# Mutating a nanobody against a Streptomyces oxidoreductase

The surface covered by this nanobody centred on the end of a helix and the loop leading out of it, flanked by strand residues and part of another helix. This patch of the target, an oxidoreductase from Streptomyces, offered a mix of hydrophobic side chains, charged side chains and exposed backbone.

The target sequence: MSYPYELGGEALWDAGYHSGRLYASLARGAAESVGLPTGLTETPHGSCDIDLPTFRAFVQGLYARYSSTSHPVTHGLARGLLVTSLVLLERAGAPLTLKPEHEEALGEEKTAFAHAMGDGEQGRSLG

The starting nanobody, 125 residues long: DVQLVESGGGLVQPGGSLRLSCAASGRTFSELNSGWFRQAPGKAREFVVAISTYNVTHDAVSLEGRFTISRDNAKNTVYLQINSLRPEDTAVYYCASFDPSTNFYDLTPDNILYWGQGTLVTVSS

The two are predicted to dock like this:
């Protein structure tokens, strides 16, 4: 069972049902904090459509909050959501430019998430 | 390294259609995004259309949707369908490959890793 994230009918992330719905819930919660809509819309068929301009602006807002503080709890709560979103933006062809220190700090996790988000096994997506 | 070879260019009448092909070699082609640029006589090379490894596409707004890109990874080939051809579409068309980390929606020639040799499309009245 899956919960694909799609742009223009193309799956950018064929997420497992649990992981996919969790990401959507976290994004909705963060939207209130950053003051921006997510650009993510659940379809009647159990997938999520991405409105790219809106989603990119949302992720820019997530990054701005991440960048505005070095508080370890804030970074820890935000990293999974931010990194997943950065992978989706890269797959959509619209990556963000991050400060060099953040490119270094997030690089390994972004690589690991990208692998997990496209490395499904036997009818199951790991991310 | 990736090598790109375009084909399918030629002389067409206004209002006509043409399909260009770009044959690629190299194992890393499937890991790269692809696109088409063009260069009219005396002008800078300009972006036409691109396709990502996830089949997301983007075209230049000024071309009014007349240019459609597609990709066949099994054949290592990228296609450009050009419809409703106009005399101003006369140009050399270049196949291009670029890194997936490049901003897909703000492509310039400087972003391109590999270029084809180009194929000439002439639209004459």
């Amino acid at each position: 069972m899956s919960y694909p994230y799609e742009l223009g009918g193309e799956a950018l992330w064929d997420a497992g049902y649990h992981s996919g719905r969790l990401y959507a819930s976290l994004a909705r919660g963060a939207a209130e904090s950053v003051g921006l809509p997510t650009g993510l819309t659940e379809t009647p068929h159990g997938s999520c459509d991405i409105d790219l301009p809106t989603f990119r602006a949302f992720v820019q807002g997530l990054y701005a909050r991440y960048s505005s503080t070095s508080h370890p709890v804030t970074h820890g709560l935000a990293r999974g959501l931010l990194v997943t979103s950065l992978v989706l933006l890269e797959r959509a062809g619209a990556p963000l430019t991050l400060k060099p220190e953040h490119e270094e700090a997030l690089g390994e996790e972004k690589t690991a998430f990208a692998h997990a988000m496209g490395d499904g096994e036997q009818g199951r997506s790991l991310g | 390294d990736v090598q790109l070879v375009e084909s399918g260019g030629g002389l067409v009448q206004p209002g006509g259609s043409l399909r260009l092909s770009c044959a690629a070699s190299g194992r890393t082609f499937s890991e790269l995004n692809s696109g088409w640029f063009r260069q009219a006589p005396g002008k800078a090379r300009e972006f036409v259309v691109a396709i990502s490894t996830y089949n997301v596409t983007h075209d230049a707004v000024s071309l009014e949707g007349r240019f459609t890109i597609s990709r066949d990874n099994a054949k290592n080939t990228v296609y450009l369908q050009i419809n409703s051809l106009r005399p101003e579409d006369t140009a050399v068309y270049y196949c291009a490959s670029f890194d997936p980390s490049t901003n897909f929606y703000d492509l310039t020639p400087d972003n391109i890793l590999y270029w084809g040799q180009g194929t000439l499309v002439t639209v004459s009245s």

The nanobody began with two of its binding loops on the target. In CDR2, Tyr54 lay against the target's Leu12 and Arg91, Asn55 against its Glu10, and Val56 against its Leu7. In CDR3, Phe104 and Tyr105 met the target around Gly93.

Each design was made from, and compared with, the best one so far, called the reference. All structures and binding effects here were computed rather than measured, and may be mistaken.

## 1. L113E

L113E, in CDR3, was predicted to weaken binding. Leu113 had no consistent contact with the target, and the glutamate version could not be placed reliably, so the contacts did not explain the loss. The starting design remained the reference.

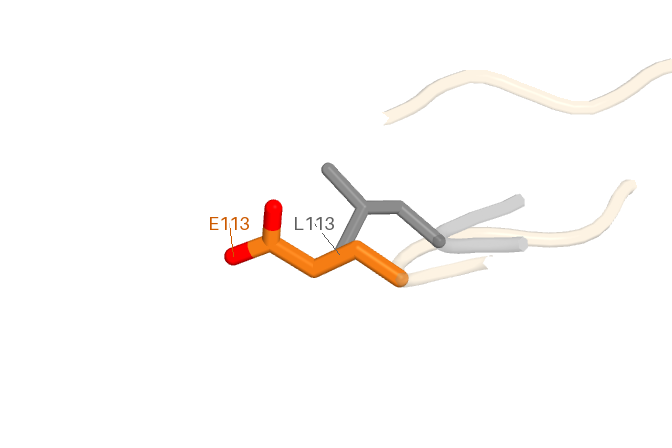
L113E, with no target residue near enough to draw; close-ups show old side chains in gray, new ones in orange and target residues in blue. In every panel, a dashed line is a polar contact in that particular model; the text follows the consensus of the predictions, so the two can differ.

## 2. Y54Q, F104M and Y105H

Combining Y54Q, F104M and Y105H gave a poorer predicted binder. Tyr54 had hydrogen-bonded to target Arg91, Phe104 had paired backbones with target Gly93, and Tyr105 had rested on target Leu52, Gly93 and Ala94 while bonding to the Ala92 backbone. No dependable complex emerged, perhaps because so much aromatic surface went at once.

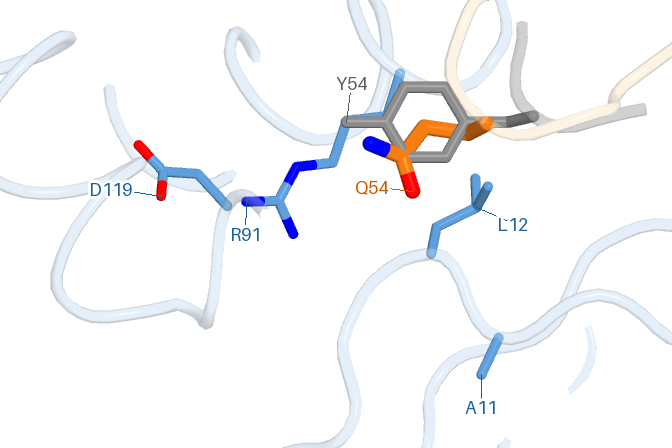
Y54Q beside target Ala11, Leu12, Arg91 and Asp119.

## 3. N103S

The CDR3 mutation N103S was predicted to strengthen binding. Asn103 had only grazed the target, whereas the shorter serine settled against target Pro95. Elsewhere, the nanobody's Ser52 gained a hydrogen bond to the backbone of target Arg91, Val56 reached target Ala92, and Pro100 met target Glu90. A smaller side chain may have let both loops sit closer. This design became the reference.

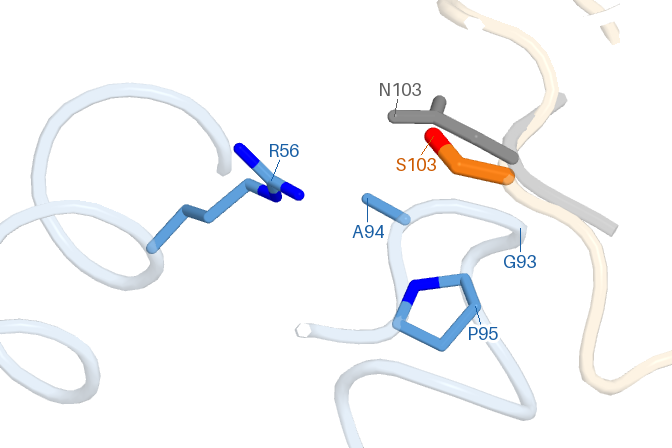
N103S with target Arg56, Gly93, Ala94 and Pro95.

## 4. Y54N

With Y54N, the nanobody was expected to be a much weaker binder. In the reference, Tyr54 leaned on target Leu12, Arg91 and Asp119 and hydrogen-bonded to the arginine. Asparagine left the binding arrangement uncertain. It can form hydrogen bonds, but probably could not replace a ring lying against leucine and the long arginine side chain.

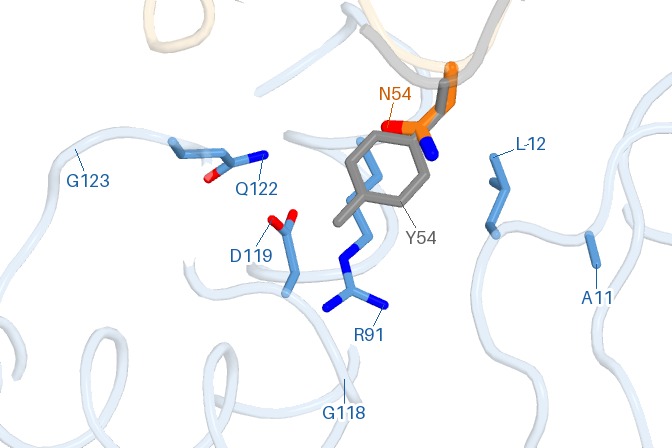
Y54N among target residues including Leu12, Arg91 and Asp119.

## 5. T53P and Y105F

T53P with Y105F was predicted to weaken binding. Position 53 in CDR2 stayed at the fringe, brushing target Glu121 instead of Gln122. Phe105 rested on target Ala94, just as Tyr105 did in this reference. Such similar contacts offered no clear explanation, and neither mutation was kept.

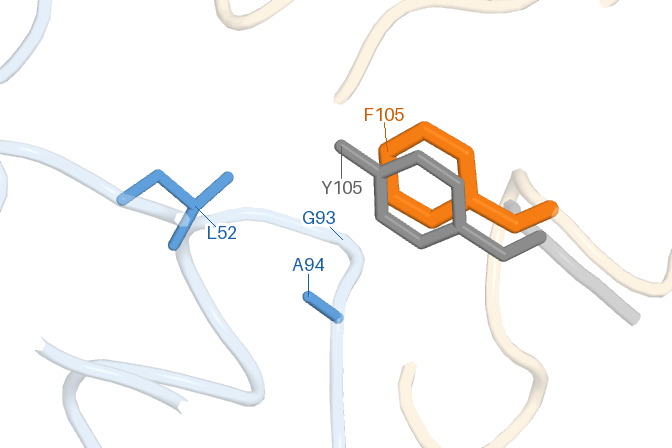
Y105F near target Leu52, Gly93 and Ala94.

## 6. N55Y, S101T and Y105V

The design carrying N55Y, S101T and Y105V was a far poorer predicted binder. Asn55 had touched target Glu10 and hydrogen-bonded to target Gln122, Ser101 had been peripheral, and Tyr105 had covered target Ala94. The mutant had no convincing placement. Added bulk at 55 or the missing ring at 105 could have contributed.

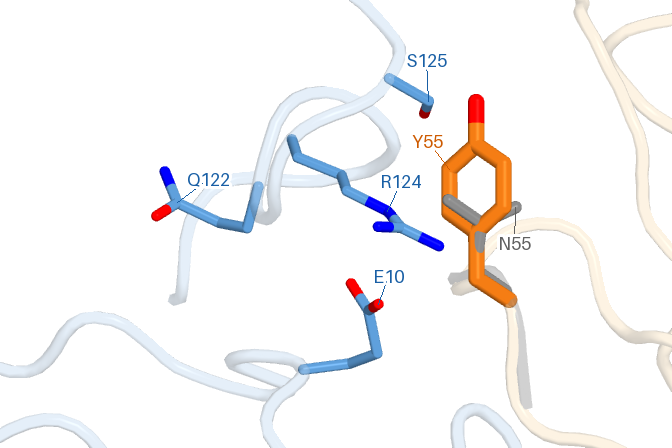
N55Y with target Glu10, Gln122, Arg124 and Ser125.

## 7. Y54S and S103F

Together, Y54S and S103F were predicted to weaken binding sharply. One removed the ring that lay on target Leu12 and Arg91, and the other put a large ring where serine had fitted against target Pro95. The resulting complex was too uncertain to read, although both changes ran against the size preferences suggested by designs 3 and 4.

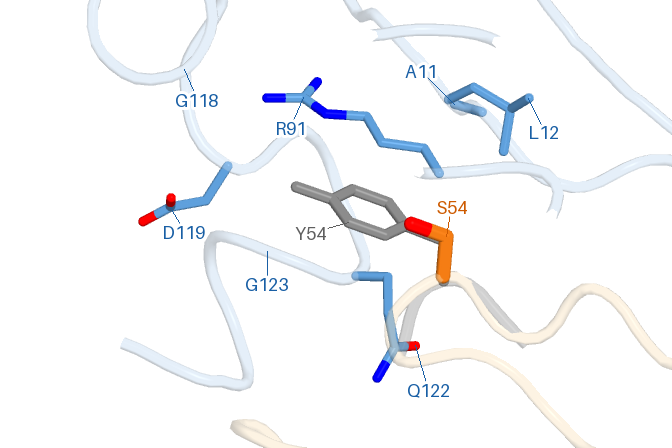
Y54S laid onto the reference pose, with target residues including Leu12, Arg91 and Asp119.

## 8. P100Y and S103I

Pairing P100Y with S103I produced a much poorer predicted binder. Pro100 and Ser103 had sat against target Glu90 and Pro95, respectively, and no trustworthy pose was found after their replacement. The larger side chains may have crowded the interface, or losing proline may have loosened CDR3.

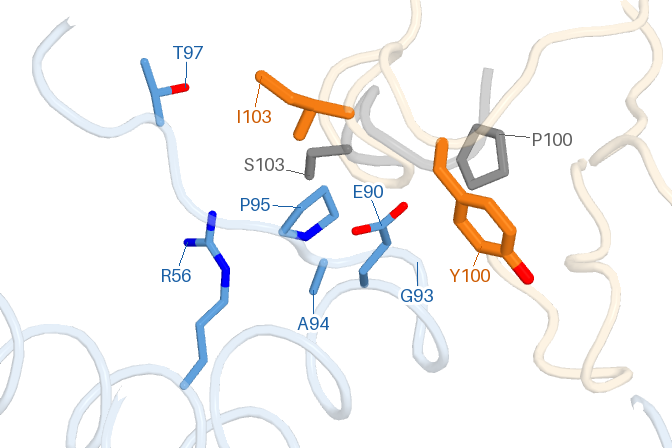
P100Y and S103I laid onto the reference pose, near target residues including Glu90, Gly93 and Pro95.

## 9. Y54H, P100K and F104I

With Y54H, P100K and F104I, the design was expected to be a stronger binder. His54 kept a ring against target Leu12 and Arg91, though it gave up the Arg91 hydrogen bond and the Asp119 contact. Lys100 lay against target Glu90 as proline had. Ile104 preserved both the packing and the backbone hydrogen bond with target Gly93, a bond that needs no aromatic side chain.

Nearby, Ser103 traded its contact with target Pro95 for a hydrogen bond to the Gly93 backbone. Tyr105 regained target Leu52 and its bond to the Ala92 backbone. CDR3 seemed to have seated more snugly, but no single mutation could take the credit. All three passed into the new reference.

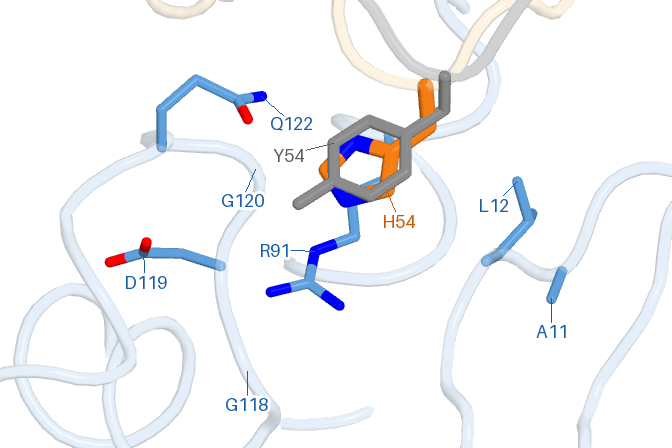
Y54H with target residues including Leu12, Arg91 and Asp119.

## 10. S52G

S52G, in CDR2, was predicted to weaken binding greatly. The nanobody's Ser52 had hydrogen-bonded to the backbone of target Arg91, while glycine made no lasting contact. The small hydroxyl probably anchored CDR2 at the end of the helix, and glycine's flexibility may have added to the cost.

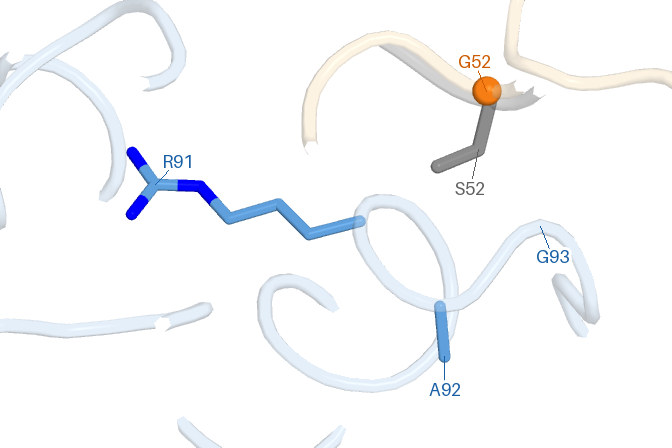
S52G beside target Arg91, Ala92 and Gly93.

## 11. S101D, S103R and I104W

S101D, S103R and I104W made the nanobody a far poorer predicted binder. Ser101 had been marginal, but Ser103 and Ile104 had both bonded to the backbone of target Gly93. The mutant's position could not be established. Arginine and tryptophan were plausibly too large for so close an approach, though the new charge at 101 might also have mattered.

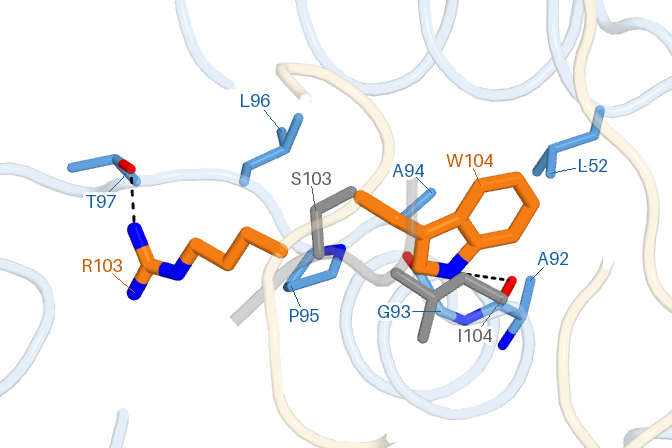
I104W and S103R with target Leu52 and the stretch from Ala92 to Thr97.

## 12. K100R and Y105R

The combination of K100R and Y105R was expected to be a weaker binder. Arg100 formed salt bridges with target Glu90 and Asp119, where lysine had simply rested on Glu90. Arg105, however, only skimmed target Leu52 and Gly93, losing tyrosine's packing and its bond to target Ala92. Putting a charge on that largely nonpolar patch may have outweighed the salt bridges.

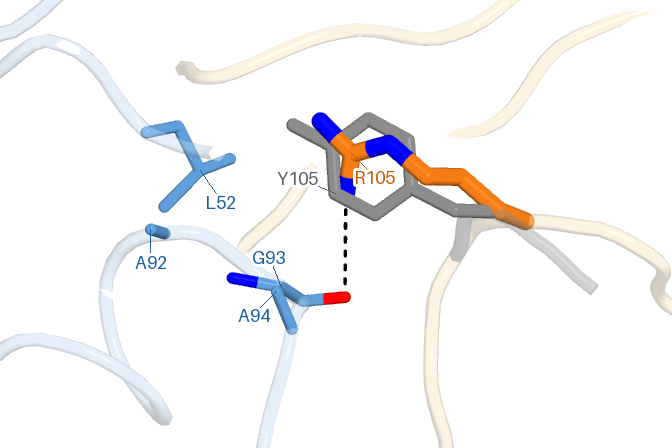
Y105R near target Leu52, Ala92, Gly93 and Ala94.

## 13. S30T and V56F

S30T plus V56F was predicted to weaken binding substantially. Ser30, in CDR1, had scarcely reached target Gly120, whereas Val56 had nestled against target Leu7 and Ala92. Phenylalanine is also hydrophobic but may have been too big there. Without a reliable model of the complex, that remained an inference.

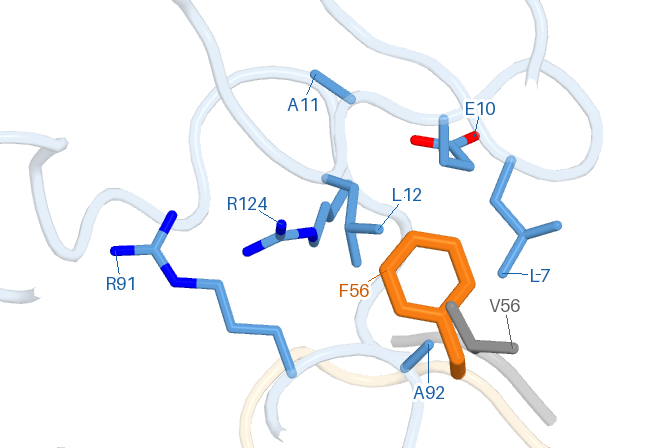
V56F among target residues including Leu7, Leu12 and Ala92.

## 14. T53D, S101N and Y105F

Introducing T53D, S101N and Y105F gave a poorer predicted binder. Positions 53 and 101 stayed peripheral, although Asp53 brought a negative charge near target Glu90. Phe105 kept the packing on target Leu52, Gly93 and Ala94 but lost the hydrogen bond to the Ala92 backbone. That bond was not necessarily the cause: design 5 also included Y105F and fell short of a reference that lacked it.

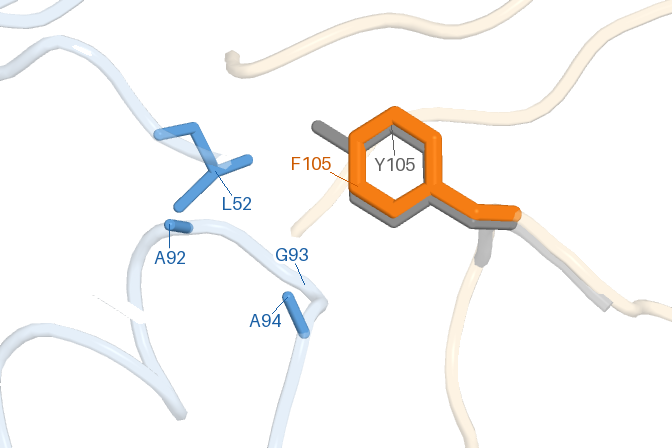
Y105F with target Leu52, Ala92, Gly93 and Ala94.

## 15. S30A, T53L and V56T

After S30A, T53L and V56T, the nanobody was expected to be a far weaker binder. Ser30 and Thr53 had made only glancing contacts, and the mutant found no well-defined pose. Threonine resembles valine in shape, so a polar hydroxyl facing target Leu7 and Ala92 was one possible cause, and leucine's bulk at 53 another.

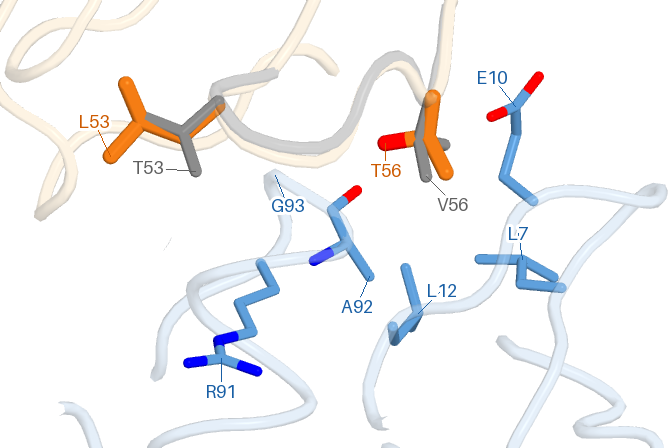
V56T and T53L laid onto the reference pose, with target residues including Leu7, Arg91 and Ala92.

## 16. K100H

K100H yielded a much poorer predicted binder. Histidine hydrogen-bonded to target Glu90 in place of lysine's packing. Proline had also packed there, and tyrosine had been part of the unfavorable design 8, so this position may suit an aliphatic side chain better than an aromatic ring. Design 9 remained the reference.

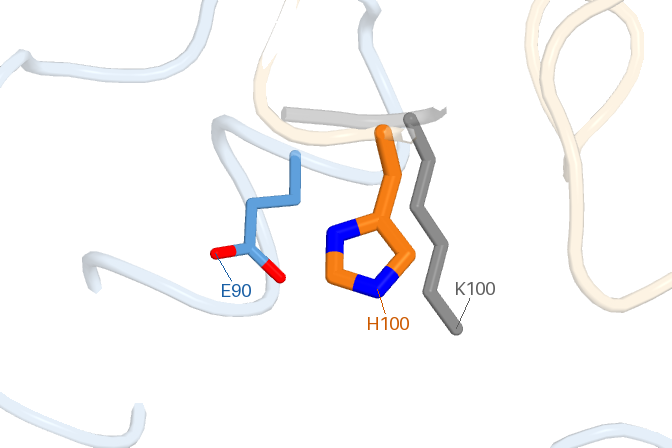
K100H beside target Glu90.

## 17. S52W, T102M and I104Q

S52W, T102M and I104Q were predicted to weaken binding severely. Ser52 had bonded to the backbone of target Arg91, Thr102 had lain at the edge of the interface, and Ile104 had held target Gly93. The new contacts could not be assigned with confidence. Losing the serine hydroxyl echoed design 10, although the other mutations could have shared the blame.

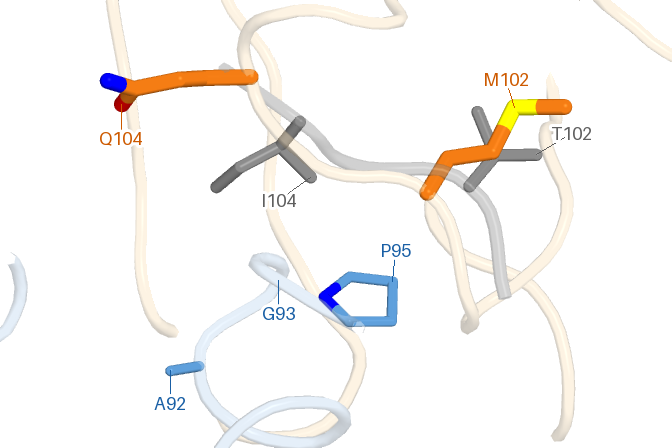
I104Q and T102M laid onto the reference pose, with target Ala92, Gly93 and Pro95.

## 18. S34Y and T102V

S34Y with T102V gave a better predicted binder. Position 34 in CDR1 had no stable target contact before or after, and Val102, like threonine, only brushed target Gly93 and Pro95. The contacts did not explain the gain, which might have come from better support for the nanobody's own loops. Both mutations were kept.

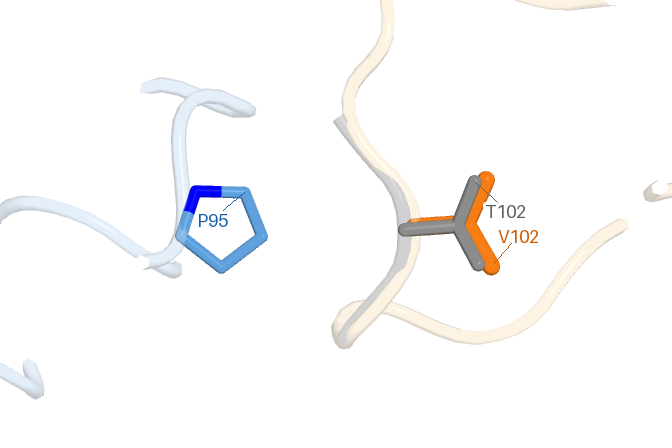
T102V beside target Pro95.

## The resulting nanobody

Design 18 was the best overall and a far better predicted binder than the start. It carried S34Y, Y54H, P100K, T102V, N103S and F104I, and its interface was modelled with confidence.

Its sequence: DVQLVESGGGLVQPGGSLRLSCAASGRTFSELNYGWFRQAPGKAREFVVAISTHNVTHDAVSLEGRFTISRDNAKNTVYLQINSLRPEDTAVYYCASFDKSVSIYDLTPDNILYWGQGTLVTVSS

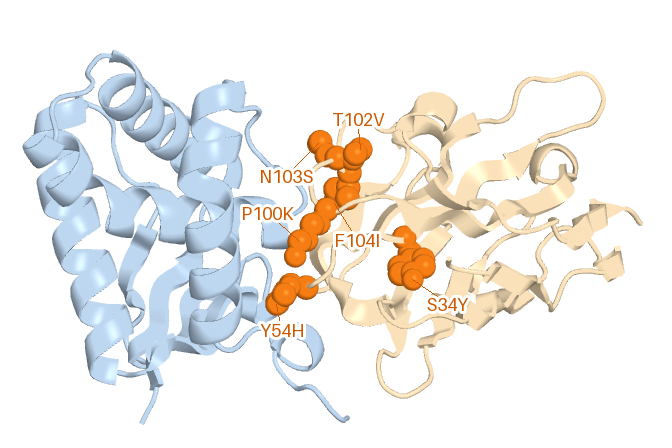
The whole final complex, with the target in pale blue, the nanobody in pale orange and side chains that differ from the start as orange spheres.

## What this target wanted from a binder

The predictions favored a close grip on the target from Glu90 to Ala94, much of it on the backbone. In CDR2, that meant serine at 52 to bond to the backbone of target Arg91, a histidine or tyrosine ring at 54 against target Leu12 and Arg91, and a compact hydrophobic valine at 56 against target Leu7 and Ala92. Asn55 stayed against target Glu10.

In CDR3, they favored lysine or proline at 100 against target Glu90 and a small serine at 103 bonding to target Gly93. Isoleucine or phenylalanine at 104 paired backbones with that same glycine. Tyrosine at 105 covered target Leu52, Gly93 and Ala94, though its hydrogen bond to Ala92 was absent from the final design.

Single mutations gave the clearest predicted warnings: avoid glycine at 52, asparagine in place of the ring at 54, histidine at 100 and glutamate at 113. Combined mutations argued more tentatively against bulk at 52, 56 or 103, polarity at 56, and replacing Tyr105. A new hydrogen bond or salt bridge did not improve predicted binding in the designs that gave up packing at 100 or 105.